# A nanobody against a bacterial four helix bundle protein

The target is a four helix bundle protein from bacteria: MEKIQRFEQLIAWQKAHAFVLEIYRITRDFPREEMYGMTNQLRRAAVSAPANIAEGFKRRSPQEKARFYNIAQASLEEARYYLILAGDLEFVVVPQALTNLADEVARLLSGLVTSVNDSQ

The starting nanobody, numbered sequentially along its chain, is: QVQLQESGGGLVQAGGSLRLSCAASGRTSSIKSMAWFRQTPGKEREFVAAINLDDGFTLYADSVKGRLTISRGNAKNTVSLQMNVLKPDDTAVYYCAADDGPFFVLFDYWGQGTQVTVSS

The predicted pose of the binder on its target:
């Protein structure tokens, strides 16, 4: 079996990507006046998580890897906030499966950061 | 230094069940998580399920959620994959993998694989 050579092989990326897909699905039905407001902001925060995982994967130094993975962590938290707001504003009933997926991504990102720091 | 031995594969009719098992032997003290992957010819290996051996946290691919269950076995460093309501699409070689980290990041140890064939 070969070592991980591409970011798509990272389980953290796979789950973050699935999170993005679900965010696009549920925001499809948000109020049209939010297209350039909360819909745009939530989608952008969600996409940033797997994007920063992919970028961190290609960085050579552990410090740079950790920096990008930490940005991914922050982006996920921003998206979690927008989900809370969307639920409180009644734009959507946030599915429990989506909340669980966000929690899985958060745990996997913490592990990714820890693994990079431990390799020092 | 770590050997993984899969068992339980075979031929089953669609709708049926199988239970795969994997035992780790050798220098197993560093193993913190175990997983199942699967691969069909011509395709990349696909994540199926993983479990943290210390706290029992489980993670599943979306394609198998609700039908496949990973659990810790009775013996140390043993896991099983209960496979229910099997579909022809589940036909693959199933690989056991082990990771010395708890966060499903790198799987450095792999078994030889066991064939599961689901007939229609």
């Amino acid at each position: 079996m070969e070592k991980i050579q591409r970011f798509e092989q990272l389980i953290a990326w796979q789950k973050a990507h699935a999170f993005v897909l679900e965010i696009y699905r549920i925001t499809r039905d948000f109020p049209r006046e939010e297209m350039y407001g909360m819909t745009n902001q939530l989608r952008r925060a969600a996409v940033s998580a797997p994007a920063n995982i992919a970028e961190g994967f290609k960085r050579r130094s552990p410090q740079e890897k950790a920096r990008f993975y930490n940005i991914a962590q922050a982006s996920l938290e921003e998206a979690r906030y927008y989900l809370i707001l969307a639920g409180d504003l009644e734009f959507v009933v946030v599915p429990q499966a989506l909340t669980n997926l966000a929690d899985e991504v958060a745990r996997l990102l913490s592990g990714l950061v820890t693994s990079v720091n431990d390799s020092q | 230094q770590v050997q993984l031995q899969e068992s339980g594969g075979g031929l089953v009719q669609a709708g049926g069940s199988l239970r795969l098992s994997c035992a780790a032997s050798g220098r197993t003290s560093s193993i913190k998580s175990m997983a199942w992957f699967r691969q069909t010819p011509g395709k990349e290996r696909e994540f199926v399920a993983a479990i943290n051996l210390d706290d029992g946290f489980t993670l599943y691919a979306d394609s198998v959620k609700g039908r496949l269950t990973i659990s810790r076995g009775n013996a140390k460093n043993t896991v099983s994959l209960q496979m229910n309501v099997l579909k022809p699409d589940d036909t693959a070689v199933y690989y056991c993998a082990a990771d010395d980290g708890p966060f499903f990041v790198l799987f450095d140890y792999w078994g030889q694989g066991t064939q599961v064939t689901v007939s229609s």

Every structure and binding outcome here is a prediction from a modeled interface, not a measurement.

## Phe107 to Val

Compared with the starting design, which is the first parent sequence, the binder carrying Phe107 to Val shows a large loss of predicted affinity. In the parent, this CDR3 ring rests on target Ile11. Valine is also hydrophobic but may be too short to reach it, although the variant yields no reliable complex in which to check.

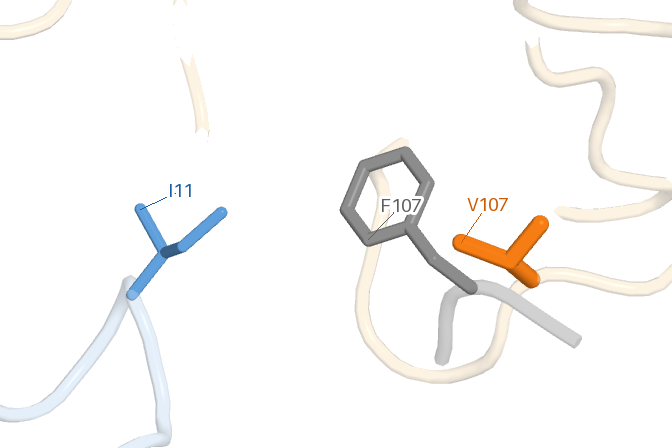
Phe107 to Val, with the old side chain in gray, the new one in orange and target Ile11 in blue. Here and below, any dashes link polar atoms that lie close in one sampled model; the text goes by what most predictions agree on, which may be fewer bonds.

## Phe107 to Arg

The Phe107 to Arg variant shows much poorer predicted binding. Arginine has the length that valine lacks, but it would bring a charged group toward the nonpolar side chain of target Ile11. That mismatch is a plausible cause, though the variant's placement is uncertain.

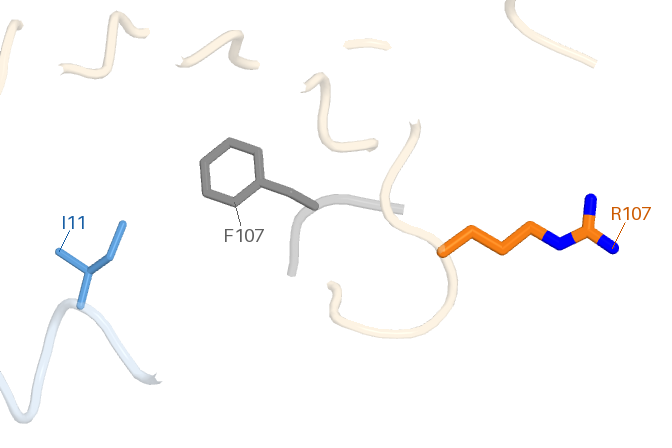
Phe107 to Arg, overlaid on the parent's pose beside target Ile11.

## Phe57 to His

The predicted outcome of Phe57 to His is a large loss in engagement of the target. Phe57, in CDR2, lies against target Arg107, and aromatic faces pair well with arginine's flat, charged end. Histidine's smaller, more polar ring probably serves less well, and no dependable binding mode emerges.

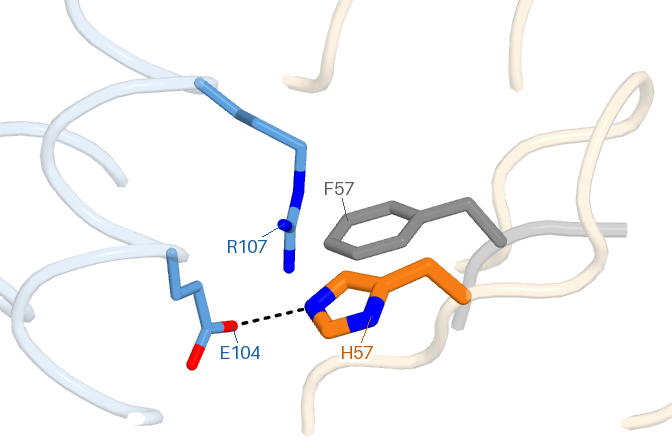
Phe57 to His, with target Glu104 and Arg107.

## Asp55 to Pro

Change Asp55 to Pro and the nanobody ends up a far weaker binder in the model. This CDR2 aspartate forms a salt bridge with target Arg107. Proline cannot supply the charge and also restricts the backbone, and either effect could explain why the variant fails to dock convincingly.

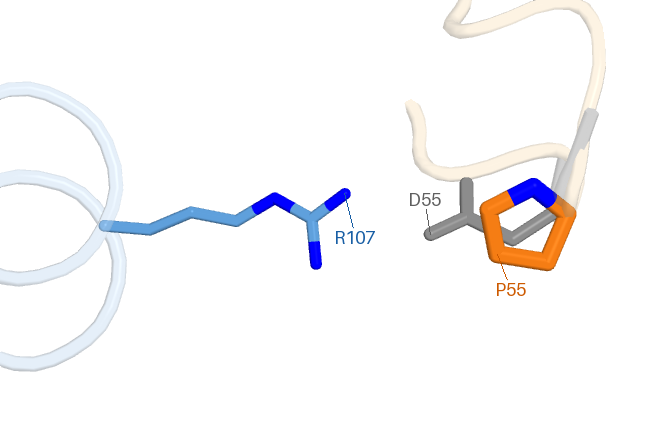
Asp55 to Pro, superimposed on the parent's pose near target Arg107.

## Val105 to Ile

Relative to the parent sequence, the binder carrying Val105 to Ile shows a gain in predicted affinity. Valine at this CDR3 position touches target Gly111, Leu112 and Ser115, whereas isoleucine keeps only Leu112. Nearby, binder Leu106 comes to rest on target Ile4, and binder Phe107 leaves target Ile11.

The extra carbon may improve the hydrophobic fit with Leu112 and reseat the loop, so the benefit need not arise at the edited residue alone. This variant becomes the parent sequence.

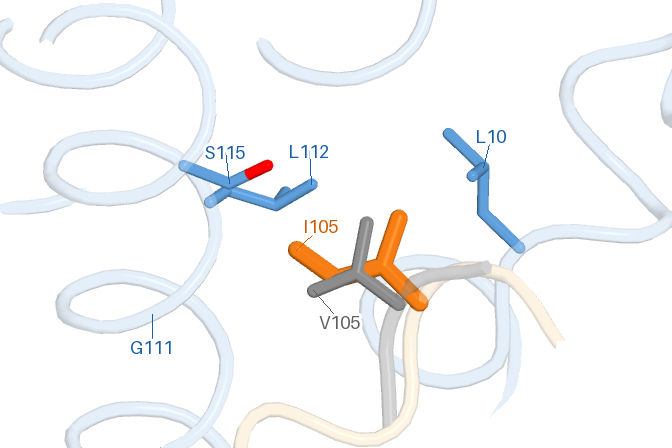
Val105 to Ile, with target Leu10, Gly111, Leu112 and Ser115.

## Phe103 to Tyr

The Phe103 to Tyr variant is predicted to bind much more poorly. In the parent, this CDR3 ring lies over target Gly111 and Thr114, where glycine's lack of a side chain allows a close approach to the helix. The added hydroxyl may lack room or a hydrogen-bond partner, but the modeled complex is too uncertain to say.

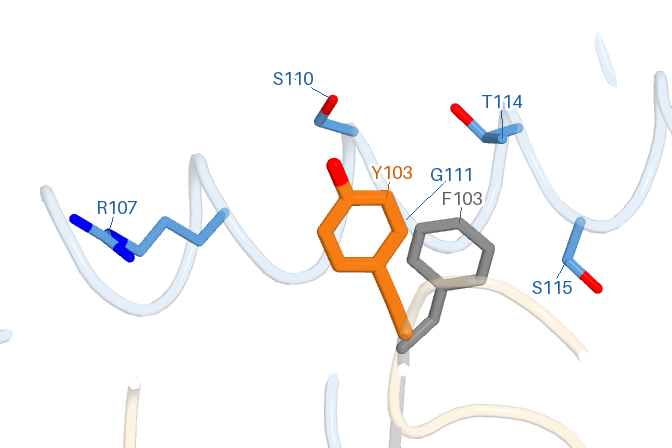
Phe103 to Tyr, with target Arg107, Ser110, Gly111, Thr114 and Ser115.

## Phe57 to Leu

For Phe57 to Leu, the computed outcome is a steep loss of binding. Leucine preserves hydrophobic character but removes the flat ring that meets target Arg107, and the variant has no trustworthy orientation. Hydrophobicity alone appears insufficient at this CDR2 position.

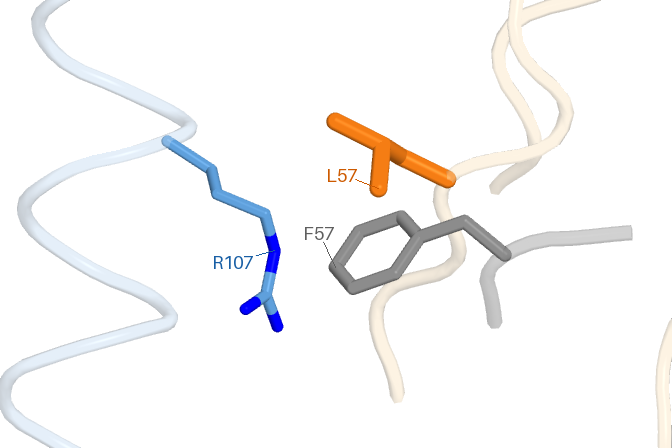
Phe57 to Leu, beside target Arg107.

## Leu59 to Pro

Change Leu59 to Pro and the binder ends up with far weaker predicted affinity. This CDR2 leucine spans target Lys15, Glu104 and Leu108, bridging two helices, while proline only grazes the latter two. Binder Phe57 picks up contacts with target Glu104 and Leu108, and binder Lys65 comes close to the like charge of target Lys15. Lost packing and repulsion probably outweigh what the ring gains.

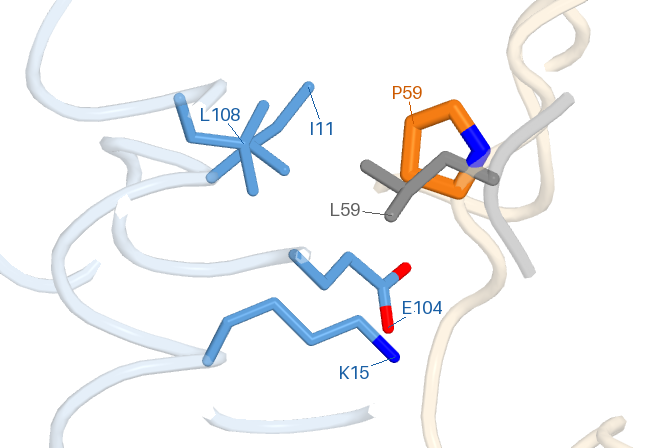
Leu59 to Pro, with target Ile11, Lys15, Glu104 and Leu108.

## Phe104 to Leu

Against the parent sequence, the binder carrying Phe104 to Leu shows a large drop in computed affinity. The CDR3 phenylalanine makes a nonpolar contact with target Leu108. The smaller leucine may cover that surface less fully, though its own contacts cannot be assigned with confidence.

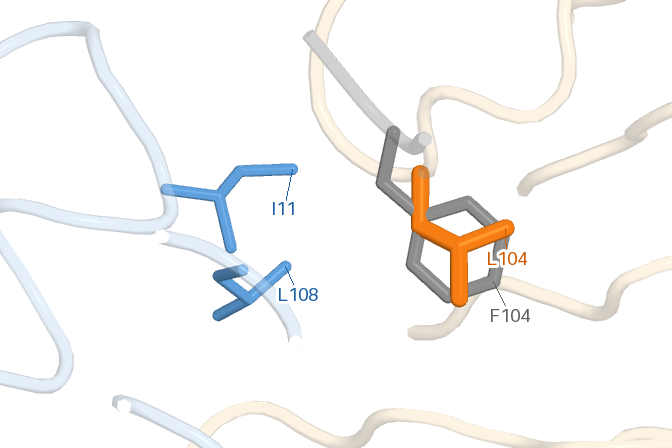
Phe104 to Leu, overlaid on the parent's pose with target Ile11 and Leu108.

## Leu59 to Tyr

The Leu59 to Tyr variant shows much poorer binding in the model. Leucine fits among target Lys15, Glu104 and Leu108. Tyrosine's longer, rigid ring may crowd that space, which would be consistent with the absence of a well-defined complex.

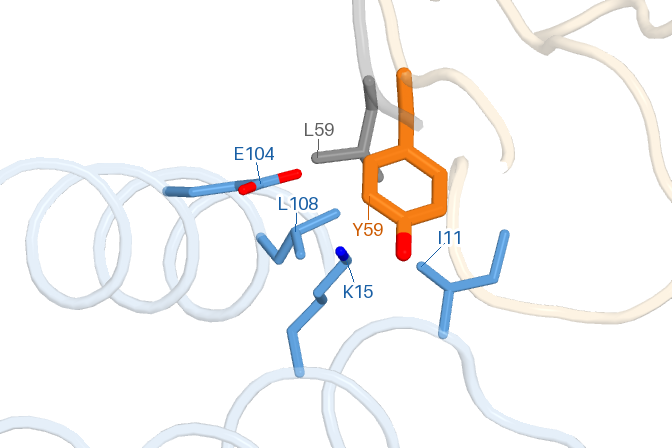
Leu59 to Tyr, with target Ile11, Lys15, Glu104 and Leu108.

## Leu59 to Asp

The predicted result of Leu59 to Asp is a severe loss of engagement, with no reliable placement on the target. Aspartate could in principle pair with target Lys15. However, it would also face the negative charge of target Glu104 and offer little nonpolar surface to Leu108, and these costs likely dominate.

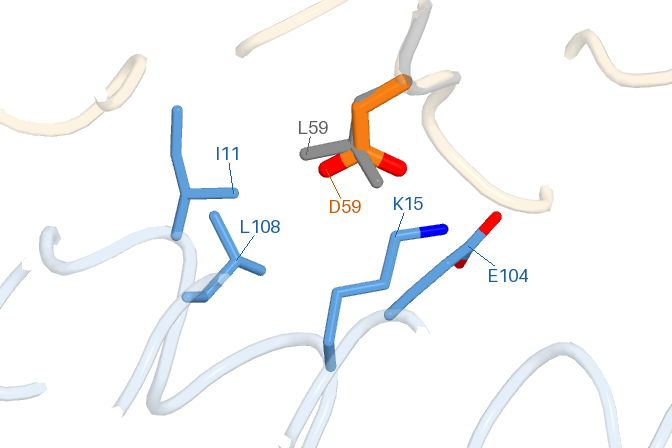
Leu59 to Asp, set on the parent's pose with target Ile11, Lys15, Glu104 and Leu108.

## Leu59 to Phe

Change Leu59 to Phe and the nanobody is expected to bind far more weakly. No credible arrangement replaces leucine's packing against target Lys15, Glu104 and Leu108. Since phenylalanine is nonpolar and lacks tyrosine's hydroxyl, the two aromatic variants together suggest a constraint of size and shape.

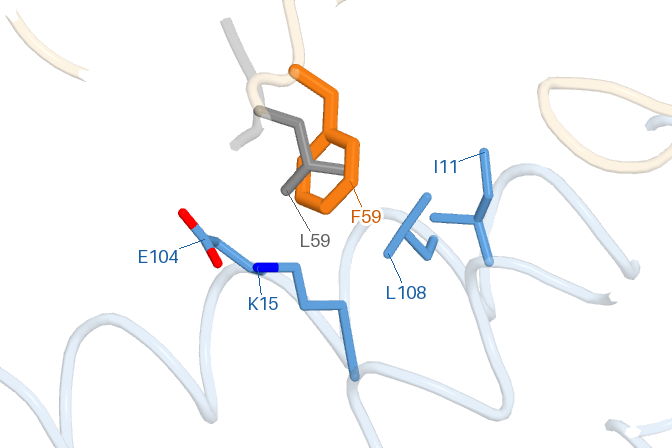
Leu59 to Phe, with target Ile11, Lys15, Glu104 and Leu108.

## Leu106 to Val

Compared with the parent sequence, the binder carrying Leu106 to Val shows a large loss of predicted affinity. This CDR3 leucine touches Ile4 in the target's N-terminal loop. Valine is shorter and branches next to the backbone, which might disturb that contact, but the variant's structure is too doubtful to confirm it.

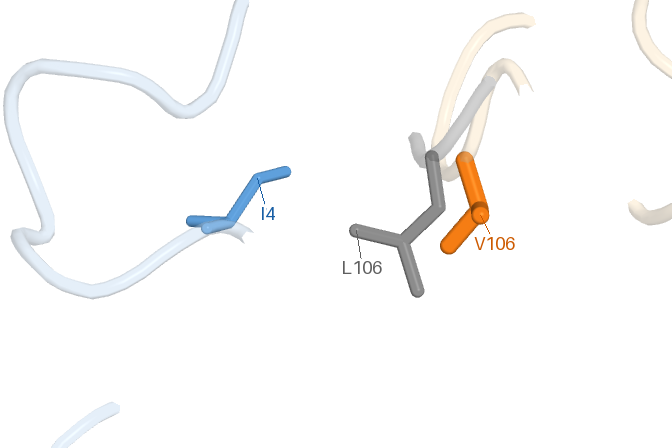
Leu106 to Val, beside target Ile4.

## Leu106 to Asn

The Leu106 to Asn variant shows far poorer computed binding. A neutral amide replaces the hydrocarbon that lies against target Ile4, and no convincing complex results. Asparagine apparently gives up leucine's packing without gaining enough in return.

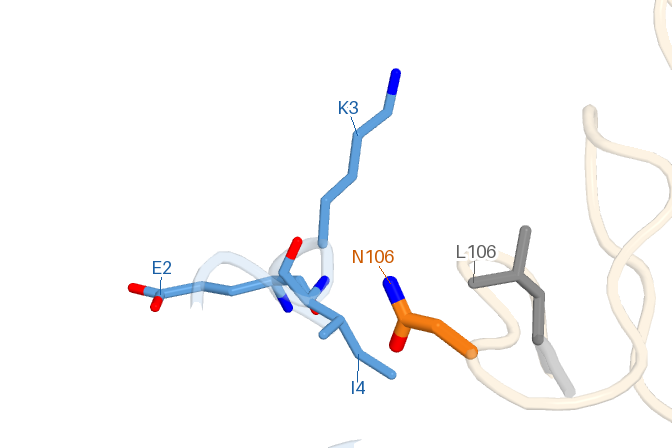
Leu106 to Asn, with target Glu2, Lys3 and Ile4.

## Asp55 to Asn

The modeled outcome of Asp55 to Asn is a large loss of binding, and the docking becomes uncertain. Asparagine nearly matches aspartate in shape but cannot form the salt bridge to target Arg107. Taken with the proline variant, this points to the negative charge as the important feature.

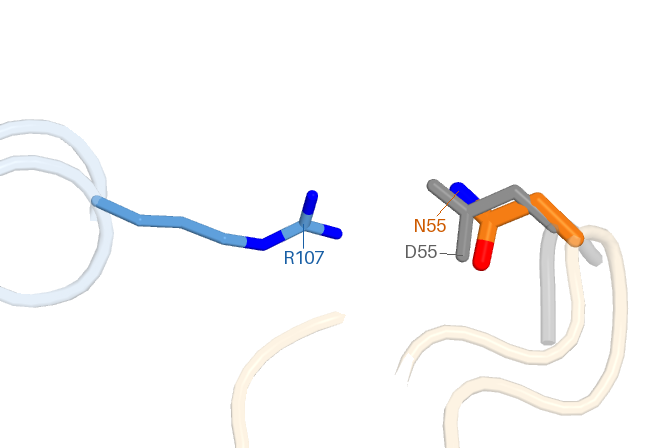
Asp55 to Asn, overlaid on the parent's pose beside target Arg107.

## Phe57 to Asn

Change Phe57 to Asn and predicted binding ends up much weaker. The small amide offers little surface in place of the ring against target Arg107, and the binder finds no clear position. As with histidine and leucine, the likely deficit is a broad aromatic face.

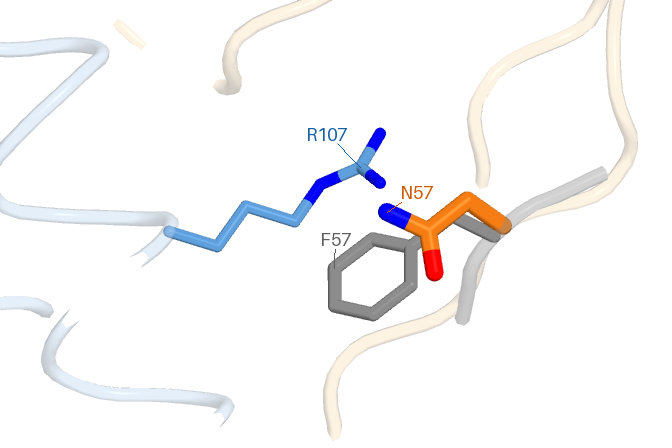
Phe57 to Asn, superimposed on the parent's pose near target Arg107.

## Phe57 to Trp

Relative to the parent sequence, the binder carrying Phe57 to Trp shows a large gain in predicted affinity. Tryptophan retains the contact with target Arg107 and extends to Glu104 and Leu108 on the same face of the helix.

Its fused rings seem to preserve the pairing with arginine while covering more of the neighboring surface. This reading also fits the losses with histidine, leucine and asparagine, each of which shrinks or removes the aromatic face. The variant, carrying Trp57 and Ile105, becomes the parent sequence.

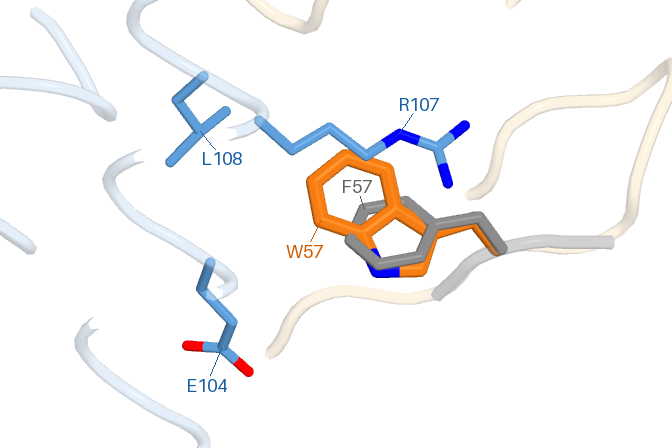
Phe57 to Trp, with target Glu104, Arg107 and Leu108.

## Phe104 to Met

The Phe104 to Met variant shows much poorer predicted binding. Phenylalanine sits against target Leu108, whereas methionine loses that contact and merely brushes target Ile11. Together with the leucine variant, this suggests that the site needs the ring's breadth and rigidity as well as its hydrophobicity.

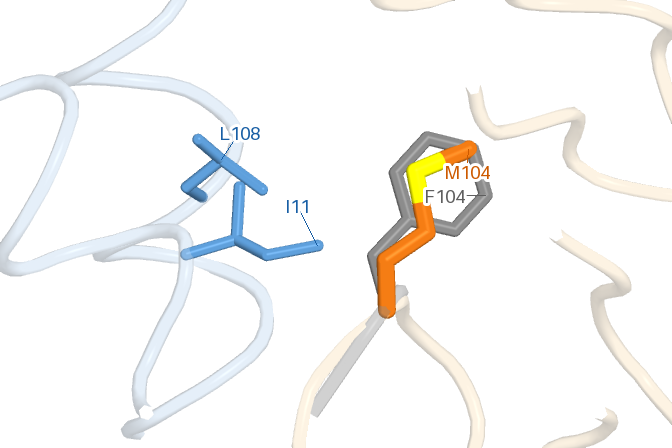
Phe104 to Met, with target Ile11 and Leu108.

## Leu106 to Asp

The predicted outcome of Leu106 to Asp is an improvement in engagement of the target. Like leucine, aspartate rests against target Ile4, and it adds a hydrogen bond to that residue's backbone. Loops often leave backbone NH groups available to such acceptors.

A carboxylate accepts hydrogen bonds more strongly than a neutral amide and may also suit the positive charge of nearby target Lys3. Either could explain the contrast with asparagine, although the contacts do not settle the matter. The edit is kept.

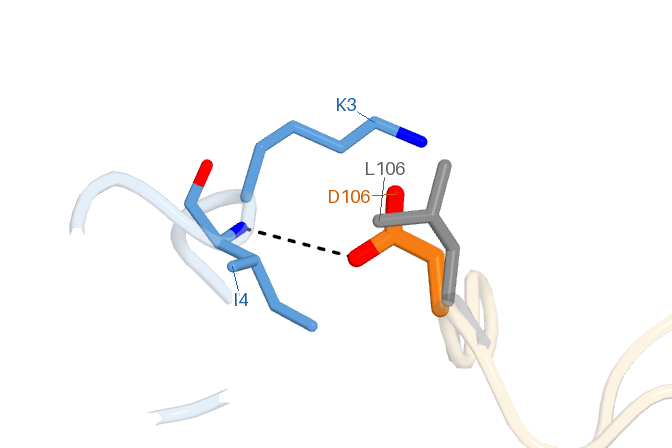
Leu106 to Asp, with target Lys3 and Ile4.

## The resulting design

The best design combines Phe57 to Trp, Val105 to Ile and Leu106 to Asp. Its interface is modeled with confidence, and its predicted binding is far better than that of the starting nanobody.

Its sequence is: QVQLQESGGGLVQAGGSLRLSCAASGRTSSIKSMAWFRQTPGKEREFVAAINLDDGWTLYADSVKGRLTISRGNAKNTVSLQMNVLKPDDTAVYYCAADDGPFFIDFDYWGQGTQVTVSS

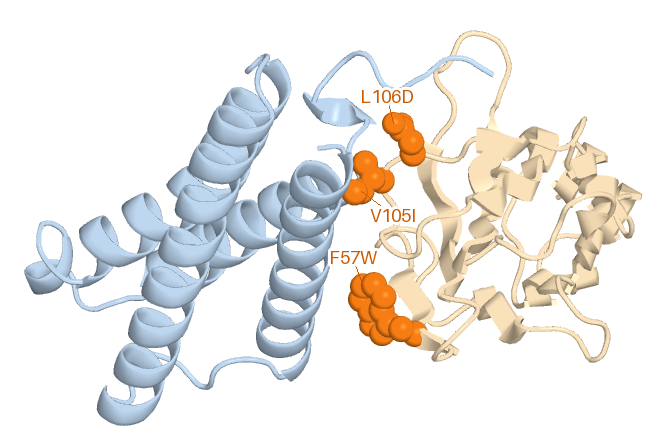
The final complex, with the target in pale blue, the binder in pale orange and the side chains that differ from the start as orange spheres.

## What this target wants from a binder

In CDR2, the predictions favor a negative charge at position 55 for target Arg107 and a large aromatic side chain at 57 across target Glu104, Arg107 and Leu108. At 59 they favor leucine, which reaches target Lys15, Glu104 and Leu108.

In CDR3, they favor phenylalanine at 103 over target Gly111, Thr114 and Ser115, phenylalanine at 104 on target Leu108, isoleucine at 105 on target Leu112, and aspartate at 106 for the backbone of target Ile4.

Other contacts surround this core in the final model, though no edit tests them. Binder Glu44, Asp62, Lys65 and Asp108 form salt bridges with target Arg6, Lys15, Glu104 and Lys3, respectively. Binder Arg45 and Trp110 touch target Met1, binder Phe47 meets target Ile11, and binder Tyr60 makes a backbone hydrogen bond to target Lys15.

The predictions disfavor removing the binder's charge at 55, shrinking or removing the ring at 57, adding a hydroxyl at 103, and replacing the ring at 104 with leucine or methionine. They also disfavor proline, aspartate, phenylalanine or tyrosine at 59, and valine or asparagine at 106. Valine and arginine fare badly at 107 in the starting design, even though Phe107 no longer touches the target in the final one. Overall, chemical similarity is a poor guide at this interface, and the predictions favor edits that keep an existing contact while bringing a new one within reach.